Substitutions in a minibinder against a Trebonia acetyltransferase

The target was a GNAT family N-acetyltransferase from Trebonia, with the sequence: MEDVYPRDVAIRPVAENDRPTVAWLTTQLWGAPEVVVHDDVFHPAELPGFIAERAGRIAGLVTFEVRPGVLEIVTINALNLYQGIGTLLIEAVRAEAKRLGCHEVTLTTTNDNVGALRFYQRRGFRLAALRPGAVDRSRQHKPEIPRTGDFGIPLRDEIDLSCPV

The starting design was a minibinder of 63 residues: MEEFIERLWDKMGNRSIWLAYVIVKKGNEEQRQELKDFMREKGFSDEEYEILVELLKESIFHR

Here is the predicted structure of the unmutated complex.
């Protein structure tokens, strides 16, 4: 798979002065400055990440957490105003995982997110695990999680993907 | 298309474009109408609104 990406896009690490923007965007997207996945709570504004920038304008963001041997993508958002922003962010994450001595990049998405499944599998990720009902269990203590997701698909399960570094 | 995207950034600004992304991905009909009205105020046609909506539908969204 090969996307043509613009040569004028810069990928840079999230800096301290970006933290309020990350928190703001997280709140717009999920209703709170935190996200819950696989029974863990993450605060994207407190995580390392990369920003895709063109002409001083933020066009994409990825946040991640590093643990021994593993880099986990927590959030990724990219505007389709420029081709290849998502690919550039994934390549930055893969390079960071390699620099840190991680052997894999992982992520968790949900059963309804068909777009993410297509996006990641085209970029070398493989399905690694399925947690049936994980979203249903999360909804028990966070009832605002919608019952219906993308394409009218019932939102119920978590899916892990991984890519070797 | 490049001229359209530059006008979007120039007239709407970074935060408004990200709010448009949120509205397109997760918004209701009232919010979409508000986005359409905002774009009219900024000088965009309804056709240009529809182009932005289609572009943002294909944007990467991951939890």
């Amino acid at each position: 798979m090969e996307d043509v990406y613009p040569r004028d896009v810069a990928i840079r690490p999230v800096a301290e002065n970006d933290r309020p923007t990350v928190a703001w965007l997280t709140t717009q997207l999920w209703g709170a400055p935190e996200v819950v996945v696989h029974d863990d709570v993450f605060h994207p504004a407190e995580l390392p990440g990369f920003i895709a920038e063109r002409a001083g304008r933020i066009a994409g963001l990825v946040t991640f957490e590093v643990r021994p041997g593993v880099l986990e993508i927590v959030t990724i958002n990219a505007l389709n105003l420029y081709q290849g922003i998502g690919t550039l962010l994934i390549e930055a994450v893969r390079a960071e995982a390699k620099r840190l001595g991680c052997h894999e990049v992982t992520l968790t998405t949900t059963n309804d997110n068909v777009g993410a499944l297509r996006f990641y599998q085209r970029r070398g990720f493989r399905l690694a695990a399925l947690r049936p009902g994980a979203v249903d269990r999360s909804r028990q203590h966070k009832p605002e999680i919608p019952r219906t997701g993308d394409f009218g698909i019932p939102l119920r399960d978590e899916i892990d993907l991984s890519c070797p570094v | 298309m490049e001229e359209f995207i530059e006008r979007l950034w120039d007239k709407m600004g970074n935060r408004s474009i990200w709010l448009a992304y949120v509205i397109v991905k997760k918004g209701n009909e009232e919010q979409r109408q508000e986005l359409k009205d905002f774009m009219r105020e900024k000088g965009f046609s309804d056709e240009e609104y529809e182009i932005l909506v289609e572009l943002l539908k294909e944007s990467i969204f991951h939890r």

All structures and outcomes described here came from computation, and none from measurement.

In the first round, the binder substitution F61M increased predicted affinity. In the binder's C-terminal strand, phenylalanine had rested against target L29 and W30. Methionine kept the L29 contact and the backbone hydrogen bond to target N113, while neighbouring binder H62 reached target V74. A flexible side chain may have let the strand settle more easily. This design became the template, the running best on which further substitutions were made.

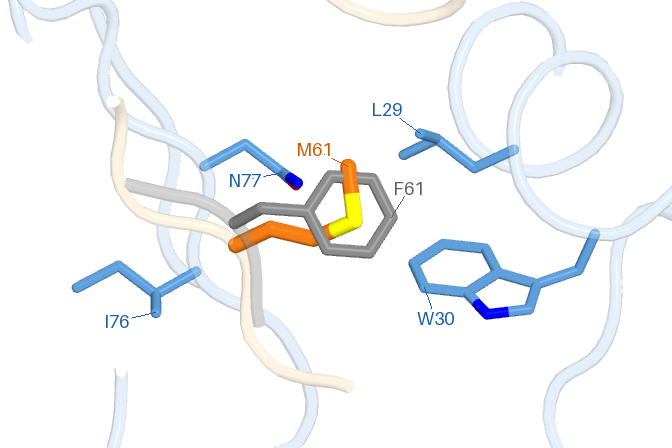
F61M beside target L29 and W30, with the old side chain gray, the new one orange and target residues blue. These views use one predicted model apiece and draw its polar contacts as dashes; a bond that most other predictions lack is treated as absent in the text.

R63A, at the binder's C-terminus, raised predicted affinity in round two and was retained. Arginine had hydrogen-bonded to the backbone of target V36, touched T110 and formed a salt bridge with E158, whereas alanine simply lay against target W30. Binder H62 also shifted from target V74 and T75 to T109. A nonpolar residue apparently suited this spot better than a charged one.

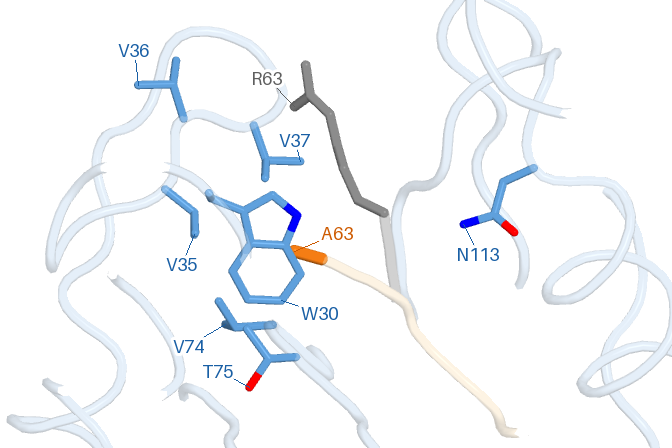
R63A with target W30, V35, V36 and V37.

Round three combined L56F and M61A, and predicted binding was weaker. In helix 4, phenylalanine added target L79 to the existing L81 contact, but alanine at 61 no longer reached target L29. Binder L55 also lost target L81. Lost hydrophobic packing was a plausible cause, although neither substitution could be blamed alone.

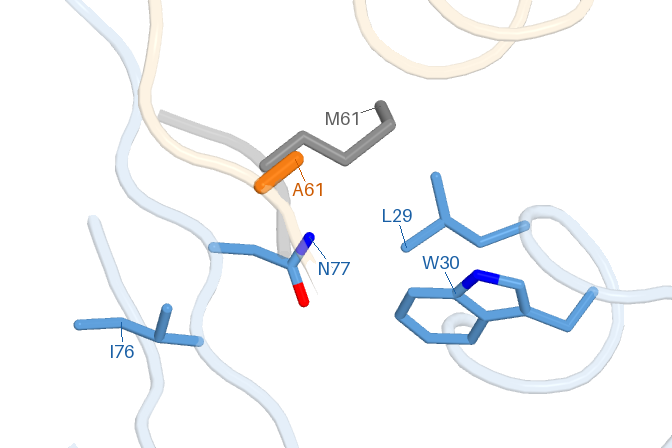
M61A near target L29 and W30.

With L52M and S59M in round four, predicted affinity decreased sharply. Binder L52 had only grazed target L81, and its replacement found no stable partner. In the loop before the strand, M59 lay against target A78, L79 and N80 but lacked serine's hydrogen bond to the N80 backbone. That loss, or the added bulk, may have unsettled the loop, though the effects of the pair were not separated.

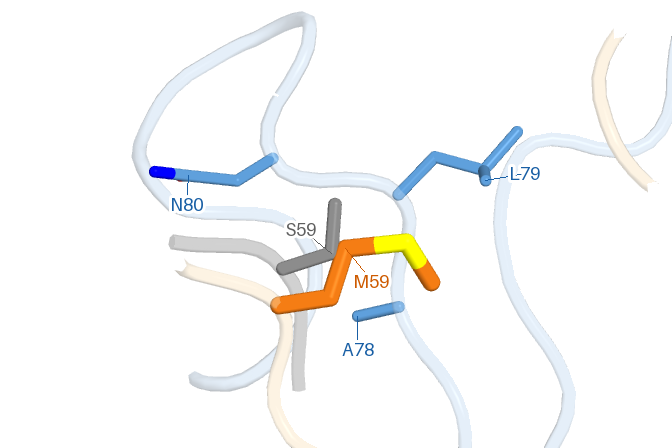
S59M alongside target A78, L79 and N80.

Round five paired W18I with S59Q and gave much weaker predicted binding. From helix 2, tryptophan had spanned target W24, L25, I58, A59, G60, N77 and L79 and hydrogen-bonded to the I58 backbone. The smaller isoleucine kept only W24, L25 and L79. Glutamine at 59 touched target A78 and L81 but gave up the bond to N80. Either loss could have contributed.

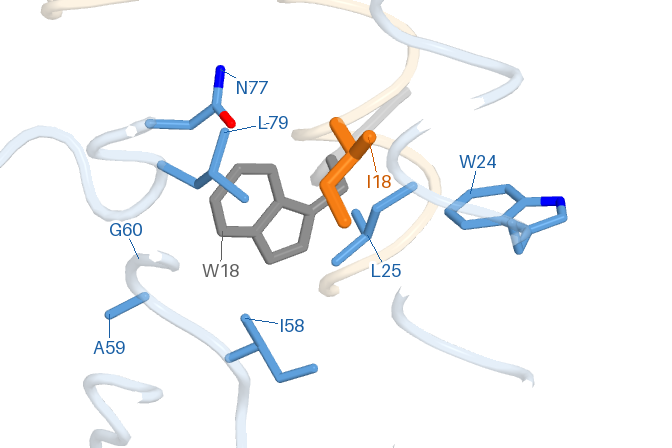
W18I among target W24, L25, I58, N77 and L79.

Predicted affinity was essentially unchanged by D10E and A63M in round six, and neither was kept. Both acidic residues at binder position 10 only brushed target R57. Methionine at 63 retained target W30 and added V35, suggesting that the terminus had room for a longer nonpolar side chain but little need of one.

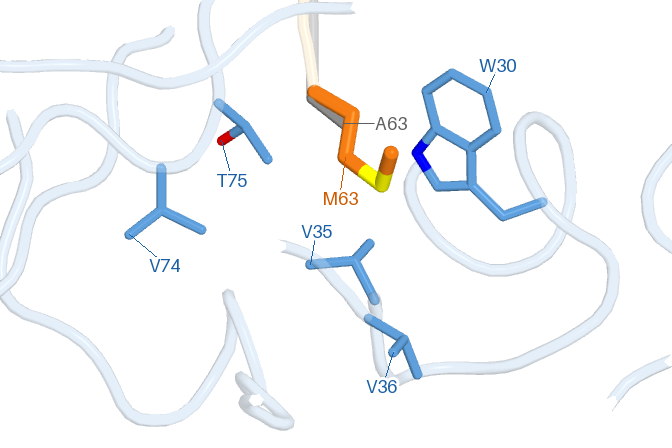
A63M next to target W30 and V35.

In round seven, I60E lowered predicted affinity. Like isoleucine, glutamate at this strand position paired its backbone with target A78 and lay against A78 and F119, so the contacts alone did not explain the decrease. Placing a charge against these nonpolar residues probably carried a desolvation cost.

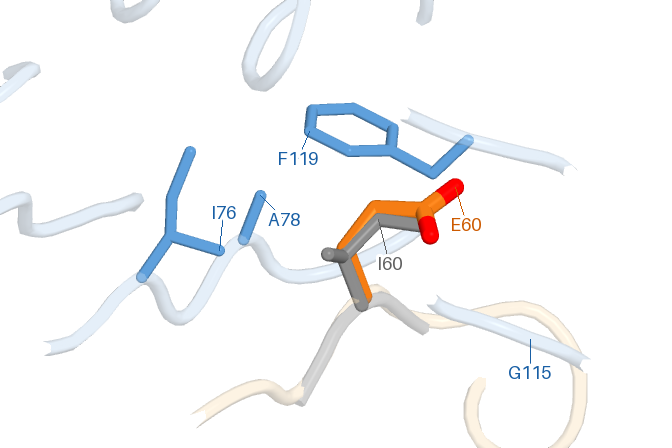
I60E with target A78 and F119.

I60P, in round eight, weakened predicted binding. Proline preserved the contacts with target A78 and F119 and a backbone bond to A78, but nearby binder E58 and S59 lost their packing against target N80 and L79, respectively. Its ring restricts the backbone and may have fitted the strand poorly.

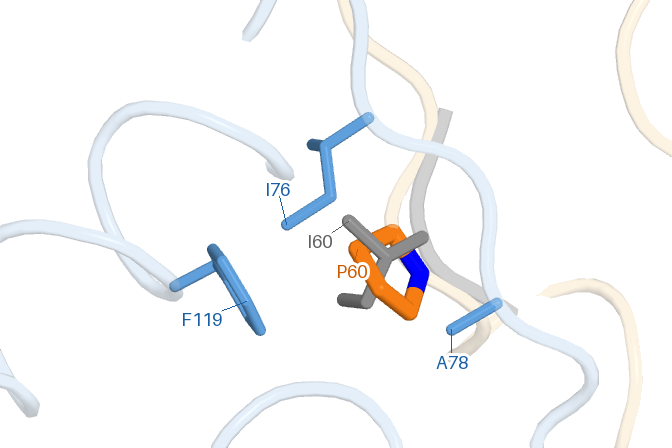
I60P beside target I76, A78 and F119.

Round nine introduced L19I, which left predicted affinity about the same and was not adopted. Leucine in helix 2 had touched target W24 and Q28, while isoleucine touched only W24. The Q28 contact from this position therefore seemed dispensable.

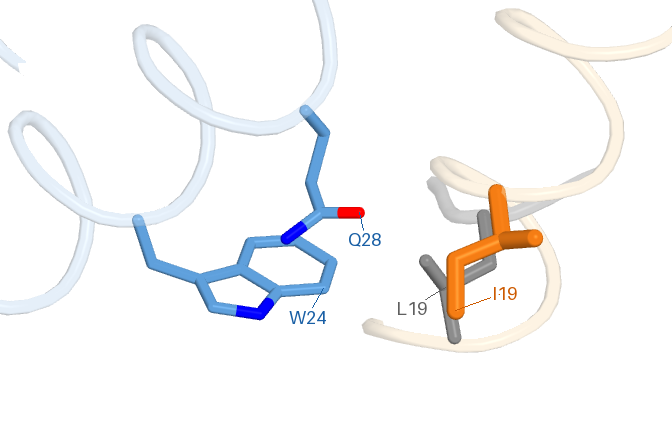
L19I near target W24 and Q28.

Predicted binding held steady with I5V in round ten, and the template kept isoleucine. Valine, although a carbon shorter, still reached target L81 and Y82 from helix 1, so either branched hydrophobic residue appeared adequate for this patch.

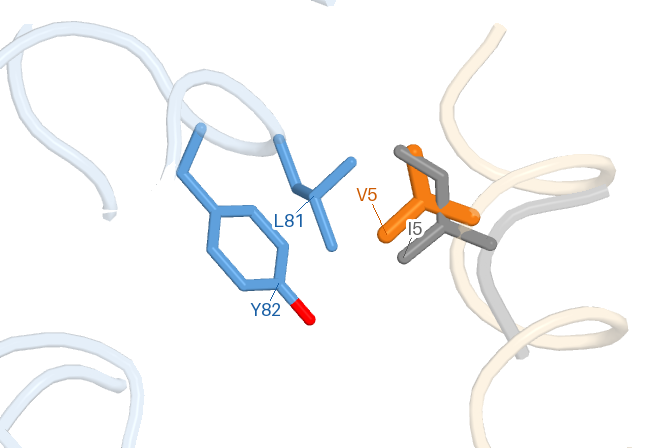
I5V with target L81 and Y82.

Y21L and M61R together decreased predicted affinity in round eleven. Tyrosine in helix 2 had contacted target L29, N77 and L79 and hydrogen-bonded to N77, whereas leucine retained only L79. Arginine at 61 kept methionine's contacts and added a bond to the backbone of target L29. The cost could have come from the missing tyrosine interactions, from a charge beside a hydrophobic patch, or from both.

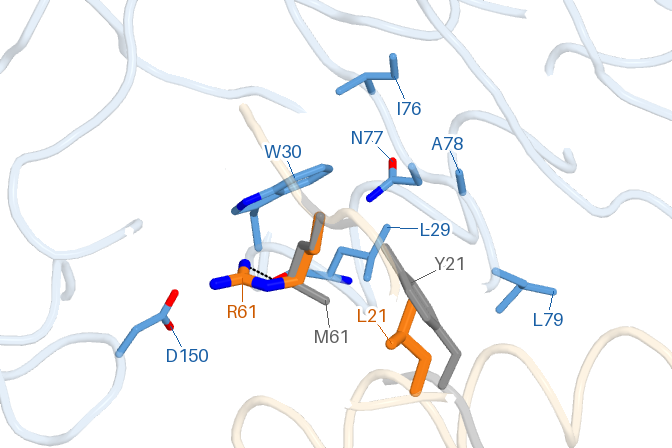
Y21L and M61R among target L29, W30, N77 and L79.

In round twelve, I60Y with M61T produced a large decrease in predicted affinity. Tyrosine kept target F119 and the backbone bond to A78 but no longer packed against A78. Threonine exchanged the target L29 contact for a hydrogen bond to N77, and binder L55 lost its backbone bond to target N80. Together, the substitutions seemed to disturb the strand's hydrophobic seating.

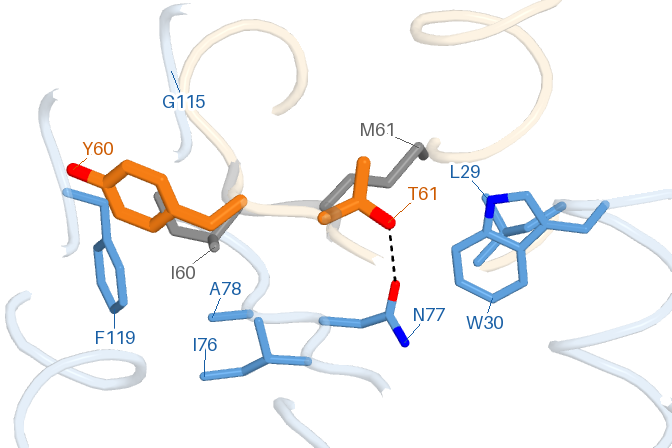
I60Y and M61T with target L29, N77, A78 and F119.

Round thirteen brought L52A and E58P into helix 4, and predicted affinity was lower. Alanine lost leucine's marginal contact with target L81. Proline still touched target N80 but could not replace glutamate's salt bridge to target R118. The missing charge pair or strain in the helix might have been responsible, although a contribution from L52A could not be excluded.

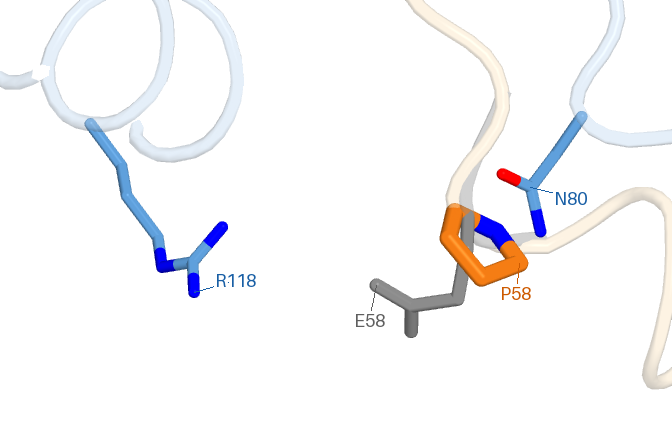
E58P beside target N80 and R118.

L56I alone made predicted binding weaker in round fourteen. Leucine had rested on target L81, whereas its isomer made no lasting target contact, and the backbone bond from binder L55 to target N80 disappeared. Side-chain shape, beyond hydrophobicity alone, appeared to matter in this part of helix 4.

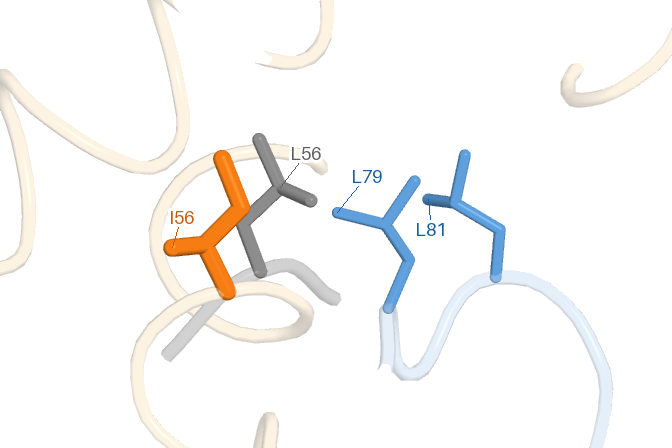
L56I near target L79 and L81.

In round fifteen, R15N made no appreciable difference to predicted affinity and was not carried forward. Both residues leaned on target W24 from helix 2, implying that this contact needed neither arginine's length nor its charge.

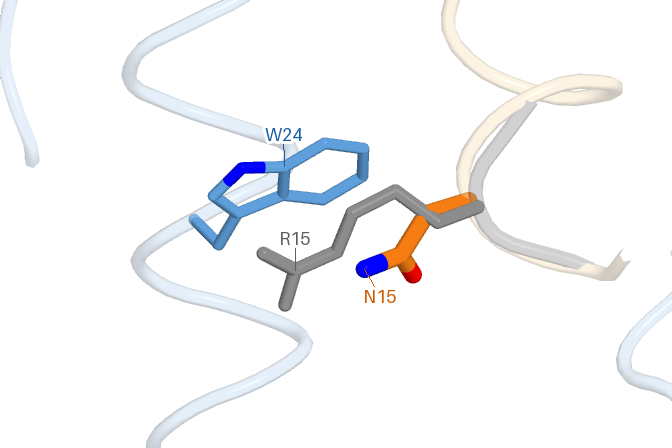
R15N next to target W24.

Round sixteen combined N14Q with L19I, and predicted binding was stronger. In helix 2, asparagine had made only glancing contact with target R57 and I58, while the longer glutamine packed against I58 and hydrogen-bonded to its backbone. Binder I19 again kept target W24 and lost Q28. Because L19I alone had been neutral on the same template, the gain probably came from glutamine's reach. Both substitutions entered the template.

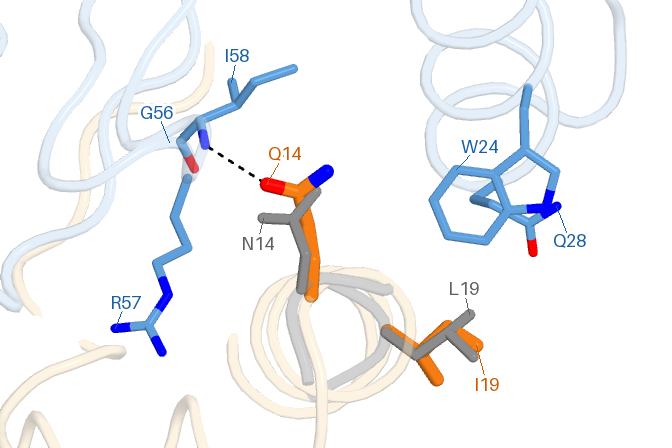
N14Q and L19I with target W24, Q28, R57 and I58.

Predicted affinity decreased with Q14R in round seventeen. Arginine bonded to the backbone of target G56 and gave up both the packing and the hydrogen bond at I58. Taken with the asparagine result, this suggested that glutamine's intermediate length suited the distance to target I58.

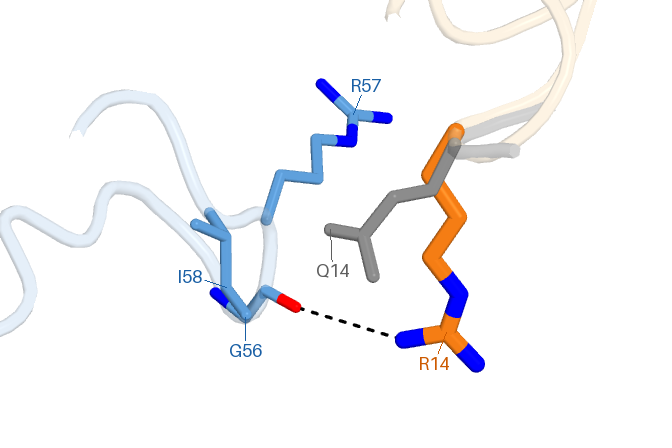
Q14R beside target G56, R57 and I58.

D10L, in round eighteen, left predicted binding much as it was and was not retained. Leucine, like aspartate, scarcely reached target R57 from helix 1, consistent with a peripheral position where charge mattered little.

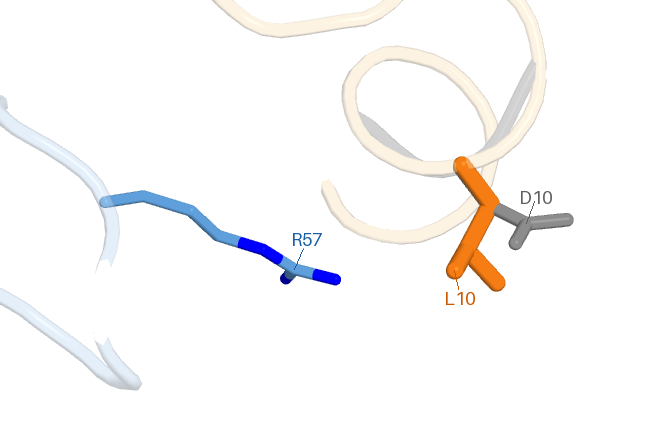
D10L near target R57.

The best design overall was that of round sixteen, which carried N14Q, L19I, F61M and R63A. Its interface was modelled with confidence, and its predicted affinity was much higher than that of the starting design. Its sequence was: MEEFIERLWDKMGQRSIWIAYVIVKKGNEEQRQELKDFMREKGFSDEEYEILVELLKESIMHA

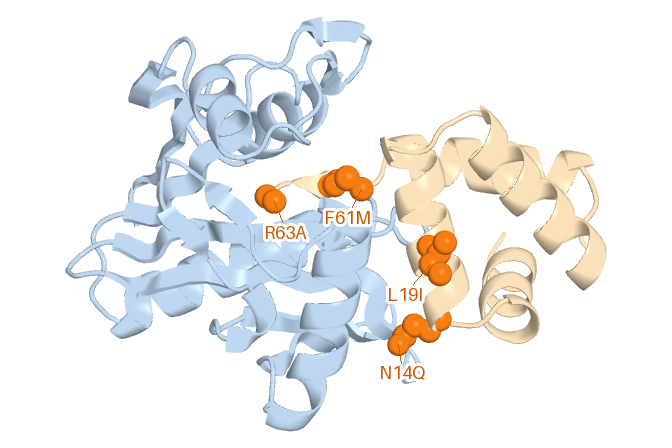
The whole final complex, with the target pale blue, the binder pale orange and the side chains that differ from the start as orange spheres.

Against this target, the predictions favored a binder strand with hydrophobic side chains of moderate size: isoleucine at 60 against target A78 and F119, and methionine at 61 against target L29 and W30, followed at 63 by a nonpolar residue beside W30. Binder H62, never varied, paired its backbone with target I76 and hydrogen-bonded to T108 and Y120. In the helices, they favored glutamine at 14 to reach target I58 and leucine at 56 to meet target L81. Evidence from paired substitutions, and therefore less certain, supported keeping the broad aromatic surface of binder W18, the hydrogen bonds from binder Y21 and S59 to target N77 and N80, and the salt bridge from binder E58 to target R118.

Binder positions 5, 10, 15 and 19 tolerated the alternatives tried. The predictions disfavored glutamate or proline at 60, isoleucine at 56 and arginine at 14 or 63, and, more tentatively, larger residues at 59, proline at 58 and small or polar replacements for methionine at 61.